# Side-chain swaps in a nanobody against a DUF3168 protein

The target was a DUF3168 domain-containing protein from Alphaproteobacteria.

Target sequence: MEEELLALLSGAVAWRVSWGALGEDDSLPRAAIYRQGGERDHTMRGPAGMTSRVQIDCYGKTFAEAIGASRALRQALEGYRGGVILGAFLKSVRDDLPEDVGPLRRVSMIFSVVHRD

Starting nanobody sequence: QVQLVESGGGLVQAGGSLRLSCAASGRTSRISVMGWFRRAPGKEREFVATILTFNDRILYTDSVKGRFTISRDHAKNTVSLQMNSLRPEDTAVYYCAALEPVYRGGGLPVEYYWGQGTRVTVSA

In silico complex, binder last:
């Protein structure tokens, strides 16, 4: 699931998307993807896939830039079905100021991602 | 390492067509995305059209939908962009790109491979 999600999101924008935090790269906008957890789904018809909680943090110099980044990634992900990803559903959006950073703005999205594995 | 060679740019009148081509060579088996990006004068680079290599899913930026068509030739390891109904605002340097996820301790960064760029100019 991780590699497919990264390919989809990184292929839909012209700015940096990574799984996990970026080290020295201060480019903006940027996004980082994290898995927050997951549950195995069992159906009446046998083994099922998983539903993972996925956090996507979008950073910008302004909230407008961070919001724009979040909307671009949401648009790519909510319309996507393929490979092992069966669907993705936005669960929450939060506008935050990242701890320990100066003028950066962050929009955090939580998705439920239904996938095989 | 991956090398990308672009061709097909040039000068065209509005309403015309161009076809861009990009050949990939080297260690291409781990490439997860191939496609086209562009940089217009005074603007930041934007994605134009990409293909996810594991299922050939195609993405287009909204401004080119219905006018541009991306295709991939697996045998020749090439990606092509057919650009129809060109407009002056399509004027840019077009870059072929390939993206490779690389496992490194603690994360999954993406390595970017870029062509040298090919100039497309659309005159009124």
């Amino acid at each position: 699931m991780e590699e497919e999600l990264l390919a989809l999101l990184s292929g839909a924008v012209a700015w940096r998307v990574s799984w996990g935090a970026l080290g020295e790269d201060d480019s903006l906008p940027r996004a980082a993807i994290y898995r927050q957890g997951g549950e195995r789904d069992h159906t009446m018809r046998g083994p099922a896939g998983m539903t993972s909680r996925v956090q996507i943090d979008c950073y910008g110099k302004t909230f407008a830039e961070a919001i724009g980044a979040s909307r671009a990634l949401r648009q790519a992900l909510e319309g996507y079905r393929g490979g092992v990803i069966l669907g993705a559903f936005l669960k929450s959006v939060r506008d935050d100021l990242p701890e320990d950073v100066g003028p950066l703005r962050r929009v955090s999205m939580i998705f439920s991602v239904v996938h095989r594995d | 390492q991956v090398q990308l060679v672009e061709s097909g740019g040039g000068l065209v009148q509005a309403g015309g067509s161009l076809r861009l081509s990009c050949a990939a060579s080297g260690r291409t088996s781990r490439i997860s995305v191939m496609g086209w990006f562009r940089r217009a004068p005074g603007k930041e680079r934007e994605f134009v059209a990409t293909i996810l290599t594991f299922n050939d899913r195609i993405l287009y930026t909204d401004s080119v939908k219905g006018r541009f068509t991306i295709s991939r030739d697996h045998a020749k390891n090439t990606v092509s962009l057919q650009m129809n109904s060109l407009r002056p605002e399509d004027t840019a340097v077009y870059y072929c790109a390939a993206l490779e996820p690389v496992y490194r301790g603690g994360g999954l960064p993406v390595e970017y491979y870029w062509g040298q760029g090919t100039r497309v100019t659309v005159s009124a």

All structures and binding outcomes were computational predictions, and none was measured experimentally.

Trial 1. The binder received N55G in CDR2 and Y103K in CDR3. Asn55 had hydrogen-bonded to target Tyr80, and Tyr103 had packed against and hydrogen-bonded to target Glu3. There was reason to expect weaker binding, and the starting design remained the incumbent. Neither new residue held a steady contact, although lysine is opposite in charge to glutamate. The lost hydrogen bonds were a likely cause, but the swaps were not separated.

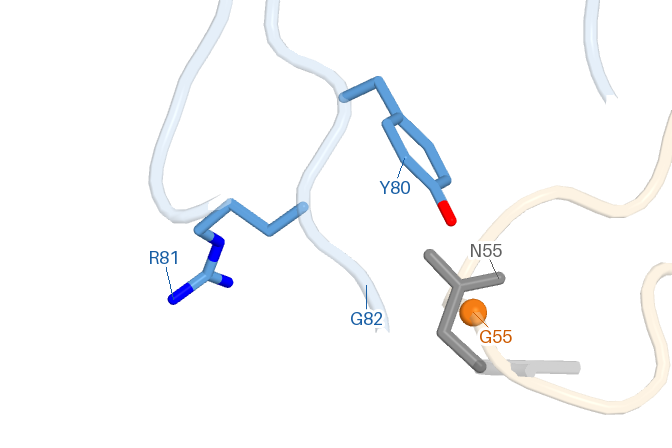
N55G near target Tyr80, Arg81 and Gly82, with the old binder overlaid on the new pose (old side chain gray, new residue orange, target blue). Dashes in these pictures mark polar contacts in a single prediction; the description keeps to bonds found in a majority of the models.

Trial 2. Y112S replaced a CDR3 tyrosine that had only grazed target Ser10 and Trp15. The variant was predicted to bind more strongly than the incumbent and replaced it. Ser112 made no steady target contact, so no new interaction explained the gain. Possibly the bulky ring had hindered the fit at the edge of the interface.

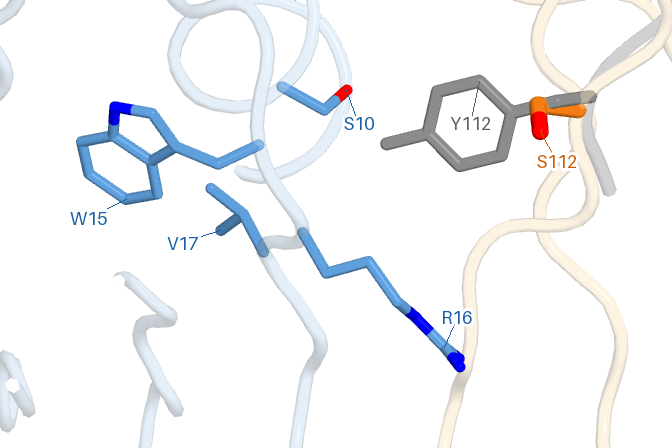
Y112S near target Ser10, Trp15, Arg16 and Val17.

Trial 3. S32A in CDR1 was paired with L108Y in CDR3. Ser32 had brushed target Ala7, while Leu108 had rested on target Leu6 and Trp19, sharing a backbone hydrogen bond with the latter. Modelling suggested a binder less able to bind, and the incumbent stayed. Ala32 and Tyr108 kept those contacts, and Tyr108 added target Glu2 and Glu3. However, binder Leu52 and Arg57 lost contacts with target Ala7 and Arg81, respectively, perhaps reflecting a shifted CDR2.

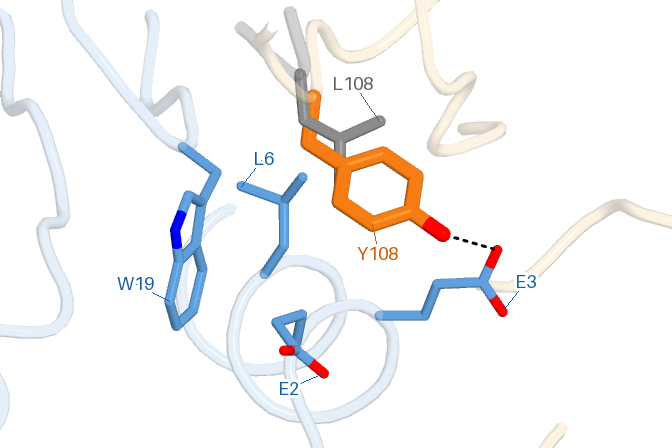
L108Y beside target Glu2, Glu3, Leu6 and Trp19.

Trial 4. L59N in CDR2 accompanied L108T and P109N in CDR3. On the target, Leu59 had contacted Leu8 and Ala12, Leu108 had met Leu6 and Trp19, and Pro109 had touched Leu22. The variant was expected to fall far short of the incumbent. Asn109 added a hydrogen bond to target Arg16, but Asn59 scarcely reached Leu8, and Thr108 stopped packing against Trp19 despite keeping the backbone bond. Reduced hydrophobic contact probably outweighed the polar gain.

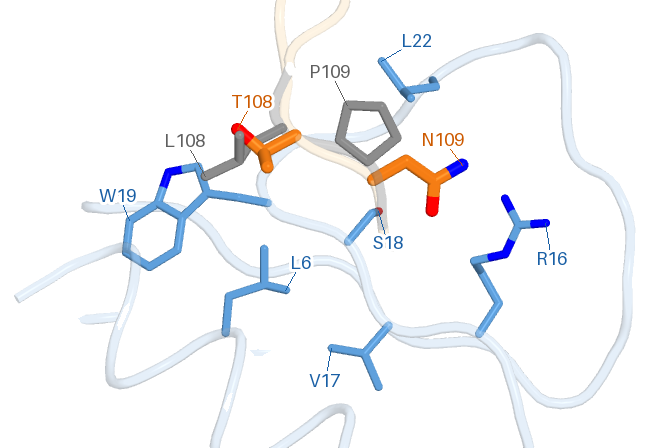
L108T and P109N near target Leu6, Arg16, Trp19 and Leu22.

Trial 5. G107A and L108W changed adjacent CDR3 residues. Gly107 had skimmed target Trp19, and Leu108 had lain against target Leu6 and Trp19. The computed effect on binding was favorable, and both swaps were carried forward. Ala107 packed against target Gly20 and Leu22, Trp108 added target Glu3, and binder Val110 gained a backbone hydrogen bond with target Val17. The loop appeared to sit more closely along the target strand.

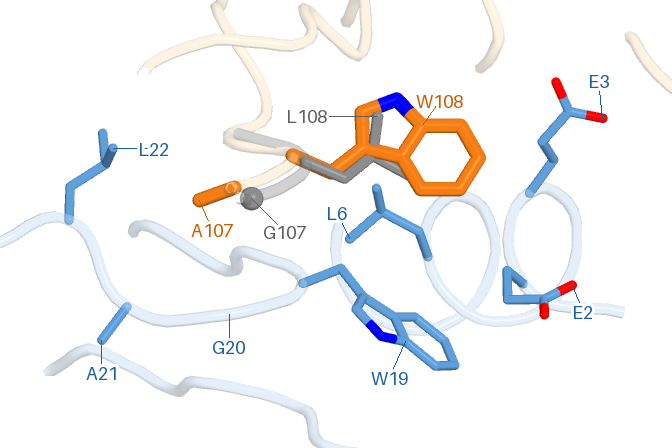
L108W and G107A beside target Glu3, Leu6, Trp19, Gly20 and Leu22.

Trial 6. T50N and N55V in CDR2 were combined with P101V in CDR3. Thr50 had touched target Gly11 and hydrogen-bonded to its backbone, Asn55 had bonded to target Glu4 and Tyr80, and Pro101 had grazed target Leu6. There was reason to expect neither stronger nor weaker binding, so the incumbent stood. Asn50 kept the Gly11 bond, Val55 met target Gly83, and Val101 contacted target Glu3, Leu6 and Ala7. Added packing may have offset the lost Asn55 bonds.

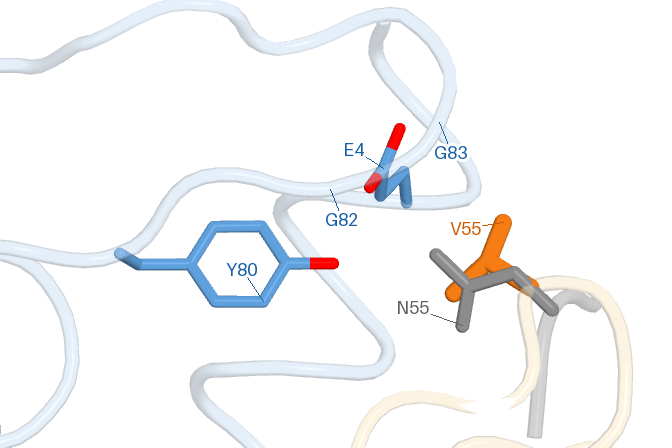
N55V near target Glu4, Tyr80, Gly82 and Gly83.

Trial 7. A107G removed the CDR3 methyl group beside target Gly20 and Leu22. The variant was predicted to bind more weakly than the incumbent, and alanine was retained. Gly107 only brushed target Trp19, and the backbone bond between binder Val110 and target Val17 disappeared. This single swap isolated a benefit of Ala107, which probably filled a small space and restrained the loop.

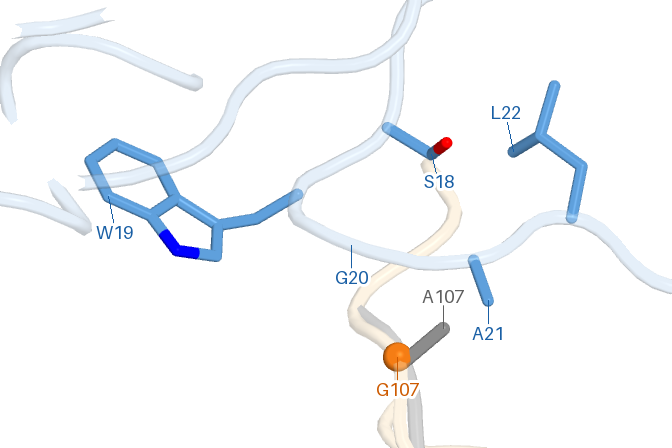
A107G beside target Trp19, Gly20 and Leu22.

Trial 8. V110I lengthened a CDR3 residue that had packed against target Leu6 and Ser10 while its backbone hydrogen-bonded to target Arg16 and Val17. Modelling suggested a binder far less able to bind, and the swap was dropped. Ile110 kept the packing but lost both bonds. One extra carbon may have been enough to push the backbone away from the target strand.

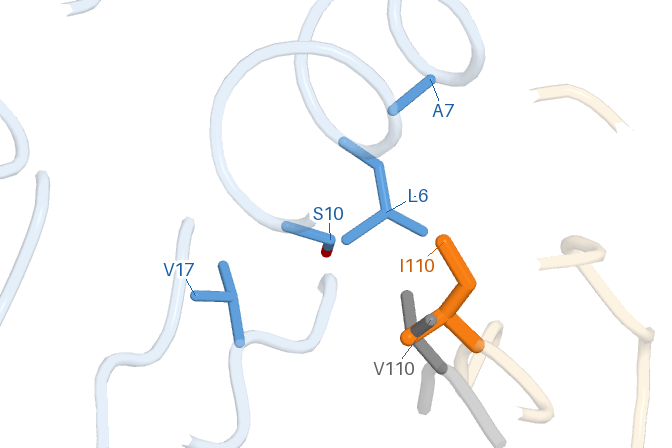
V110I near target Leu6, Ala7, Ser10 and Val17.

Trial 9. L99I and R104L both lay in CDR3. Leu99 had contacted target Ser10, and Arg104 had sat near the like-charged target Arg16. The variant was expected to bind far more weakly than the incumbent. Ile99 still touched Ser10, Leu104 made no lasting contact, and binder Val110 lost its bond to target Val17. Either swap might have reshaped the loop, outweighing any relief of charge repulsion.

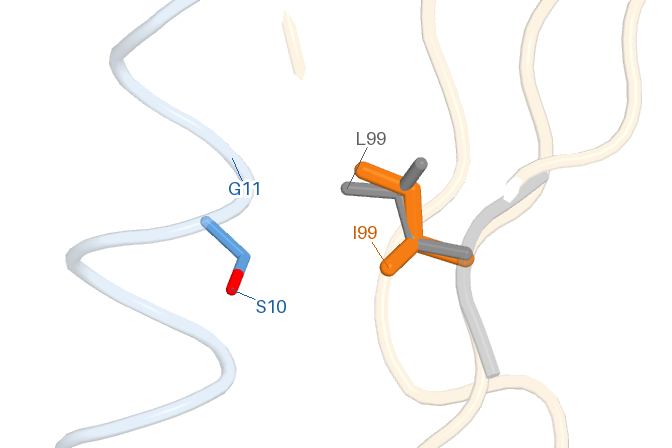
L99I beside target Ser10 and Gly11.

Trial 10. L59F in CDR2 joined W108Y and P109V in CDR3. On the target, Leu59 had touched Leu8 and Ala12, Trp108 had covered Glu3, Leu6 and Trp19, and Pro109 had met Leu22. The computed effect was strongly unfavorable, and no swap was kept. Phe59 added target Ala76, but Tyr108 exchanged Leu6 for target Glu2, Val109 left Leu22, and binder Leu52 lost target Ala7 and Tyr80. Poorer hydrophobic packing in both loops was a plausible cause.

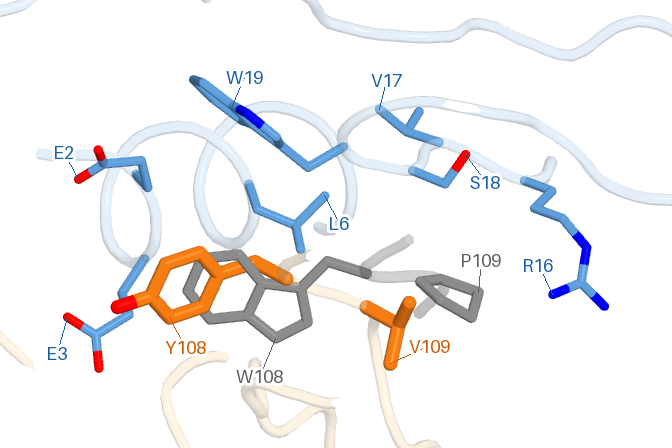
W108Y and P109V near target Glu2, Glu3, Leu6 and Trp19.

Trial 11. N55S and W108Y replaced the CDR2 asparagine bonded to target Glu4 and Tyr80 and the CDR3 tryptophan lying against target Glu3, Leu6 and Trp19. There was reason to expect much weaker binding, and the incumbent remained. Ser55 merely grazed target Tyr80 and Gly83, Tyr108 held only Trp19, and binder Val110 lost its bond to target Val17. Losses in two loops probably compounded each other.

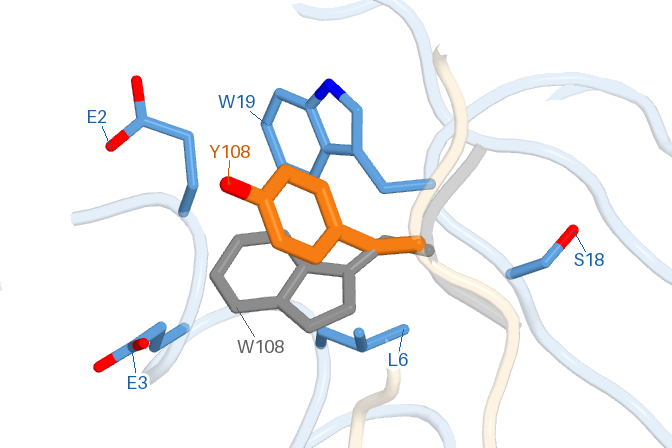
W108Y beside target Glu3, Leu6, Ser18 and Trp19.

Trial 12. Y103R, W108Y and V110I altered CDR3. In the incumbent, Tyr103 had no steady contact, Trp108 had touched target Glu3, Leu6 and Trp19, and Val110 had engaged target Leu6, Ser10, Arg16 and Val17. The variant was predicted to bind more weakly and was set aside. Arg103 found no partner, Tyr108 and Ile110 both lost Leu6, and Ile110 made no hydrogen bonds. These losses probably mattered, but did not explain why the predicted decline was smaller than with V110I alone.

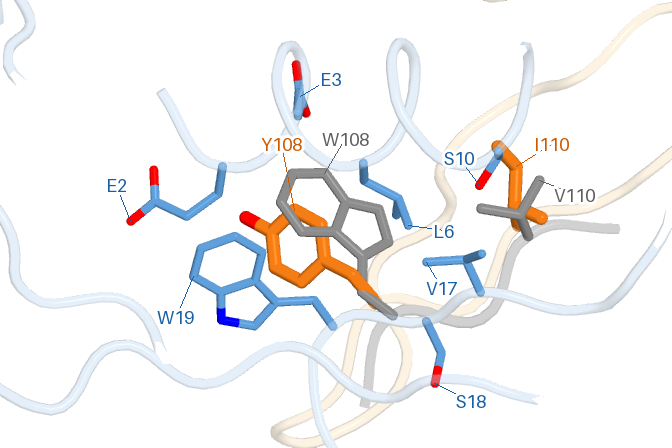
W108Y and V110I near target Glu3, Leu6, Ser10, Val17 and Trp19.

Trial 13. L99Q and A107M changed CDR3, where Leu99 had touched target Ser10 and Ala107 had met target Gly20 and Leu22. Modelling suggested a binder much less able to bind, and both swaps were discarded. Gln99 added hydrogen bonds to the side chain and backbone of Ser10, and Met107 kept alanine's partners, but binder Val110 lost its bond to target Val17. Methionine's bulk or the cost of burying glutamine may have been responsible.

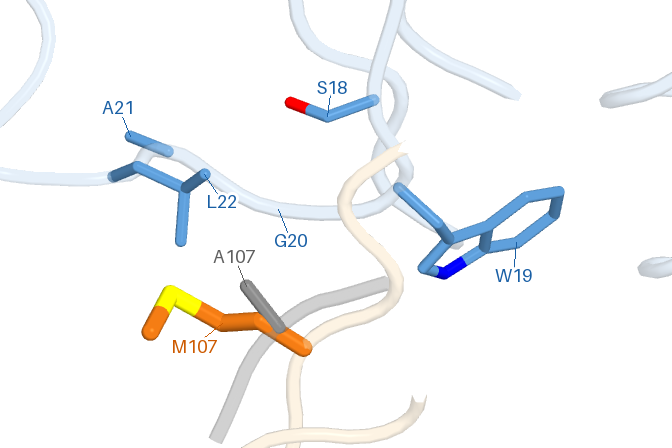
A107M beside target Trp19, Gly20 and Leu22.

Trial 14. R57Y in CDR2 came with W108L and P109Y in CDR3. On the target, Arg57 had rested on Tyr80, Trp108 on Glu3, Leu6 and Trp19, and Pro109 on Leu22. The variant was expected to surpass the incumbent, and all three swaps were kept. The new residues retained those partners. Tyr57 added target Leu8 and a hydrogen bond to the target Gly79 backbone, Leu108 added target Glu2, and Tyr109 added target Ser18. Broader packing probably helped, though no single swap could be credited.

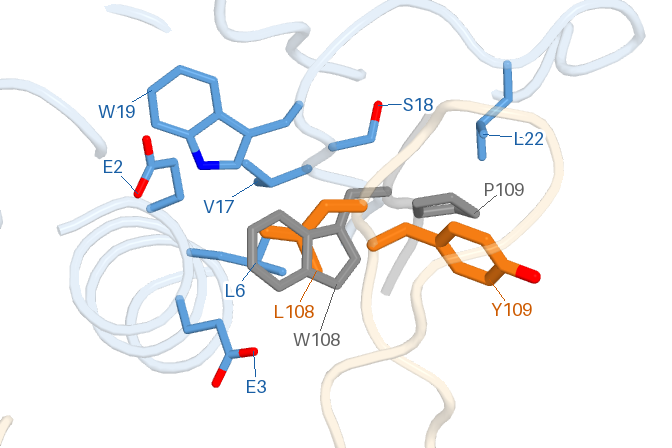
W108L and P109Y near target Glu2, Glu3, Leu6, Ser18, Trp19 and Leu22.

Trial 15. L52F in CDR2 was paired with L99Q in CDR3. Leu52 had nestled against target Ala7, Leu8 and Tyr80, and Leu99 against target Ser10. The computed effect was unfavorable, leaving the incumbent in place. Gln99 again hydrogen-bonded to Ser10, but Phe52 lost Tyr80, and binder Tyr57 and Leu59 both lost target Leu8. The larger ring may have crowded its neighbors.

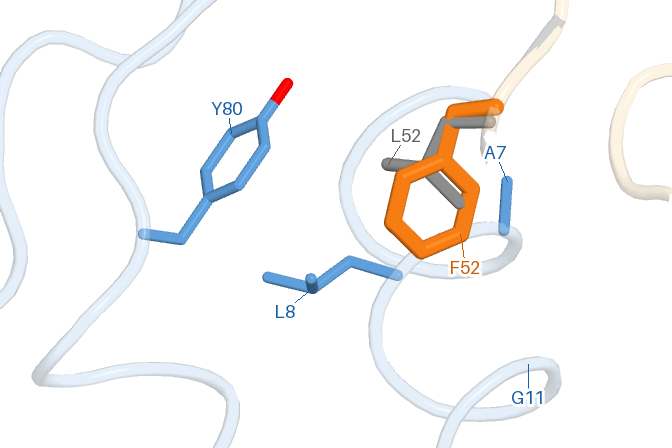
L52F beside target Ala7, Leu8, Gly11 and Tyr80.

Trial 16. L52F alone replaced the leucine contacting target Ala7, Leu8 and Tyr80. There was reason to expect far weaker binding, and leucine was retained. Phe52 kept those partners, but binder Phe54 lost target Ala7, Leu59 lost target Leu8, and Leu108 lost its backbone bond to target Trp19. Crowding again seemed likely, although the contacts did not establish why the penalty was milder alongside L99Q.

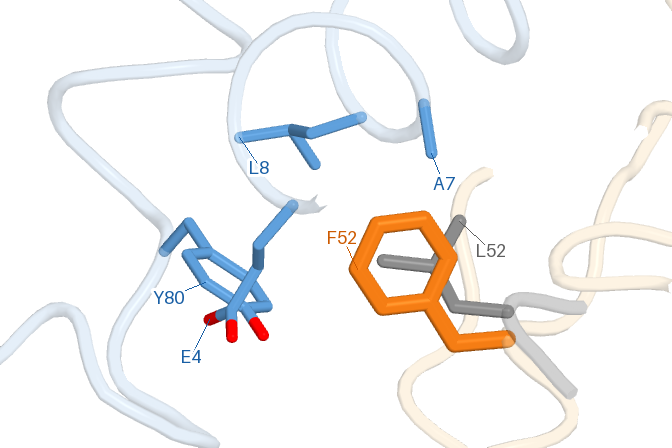
L52F near target Glu4, Ala7, Leu8 and Tyr80.

The best design came from trial 14 and was predicted to bind far better than the start, with a confidently modelled interface. It carried R57Y, G107A, P109Y and Y112S, with position 108 back at leucine.

Final sequence: QVQLVESGGGLVQAGGSLRLSCAASGRTSRISVMGWFRRAPGKEREFVATILTFNDYILYTDSVKGRFTISRDHAKNTVSLQMNSLRPEDTAVYYCAALEPVYRGGALYVESYWGQGTRVTVSA

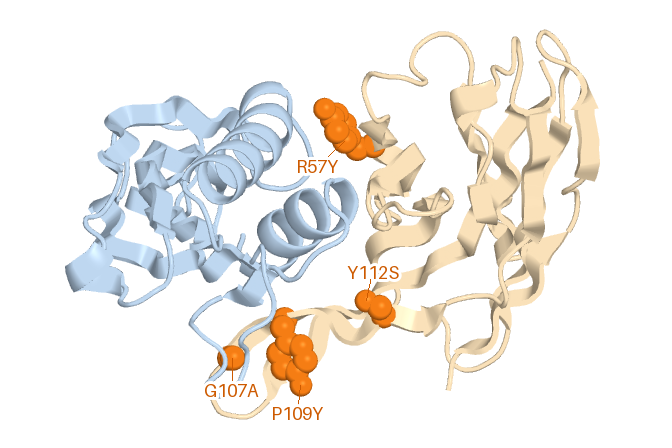
The final complex, with the target pale blue, the binder pale orange and the side chains differing from the start as orange spheres.

The predictions favored a binder that covered the target helix around Leu6, Ala7 and Leu8 and reached the strand bearing Trp19. In CDR2, they favored leucines at 52 and 59, with hydrogen-bonding side chains at 50, 55 and 57 facing target Gly11, Tyr80 and Gly79. Framework Phe37 and Phe47, never varied, covered target Ala12 to Ala14. In CDR3, the preferred set was leucine at 99, alanine at 107, leucine or tryptophan at 108 against target Leu6 and Trp19, tyrosine at 109, valine at 110 and a small serine at 112.

Single swaps argued against phenylalanine at 52, glycine at 107 and isoleucine at 110. Tyrosine at 108 and glutamine at 99 appeared only in variants predicted to bind more weakly, though always alongside other swaps. Overall, the predictions favored side chains sized to preserve neighboring packing and backbone hydrogen bonds over those that added a contact at their expense.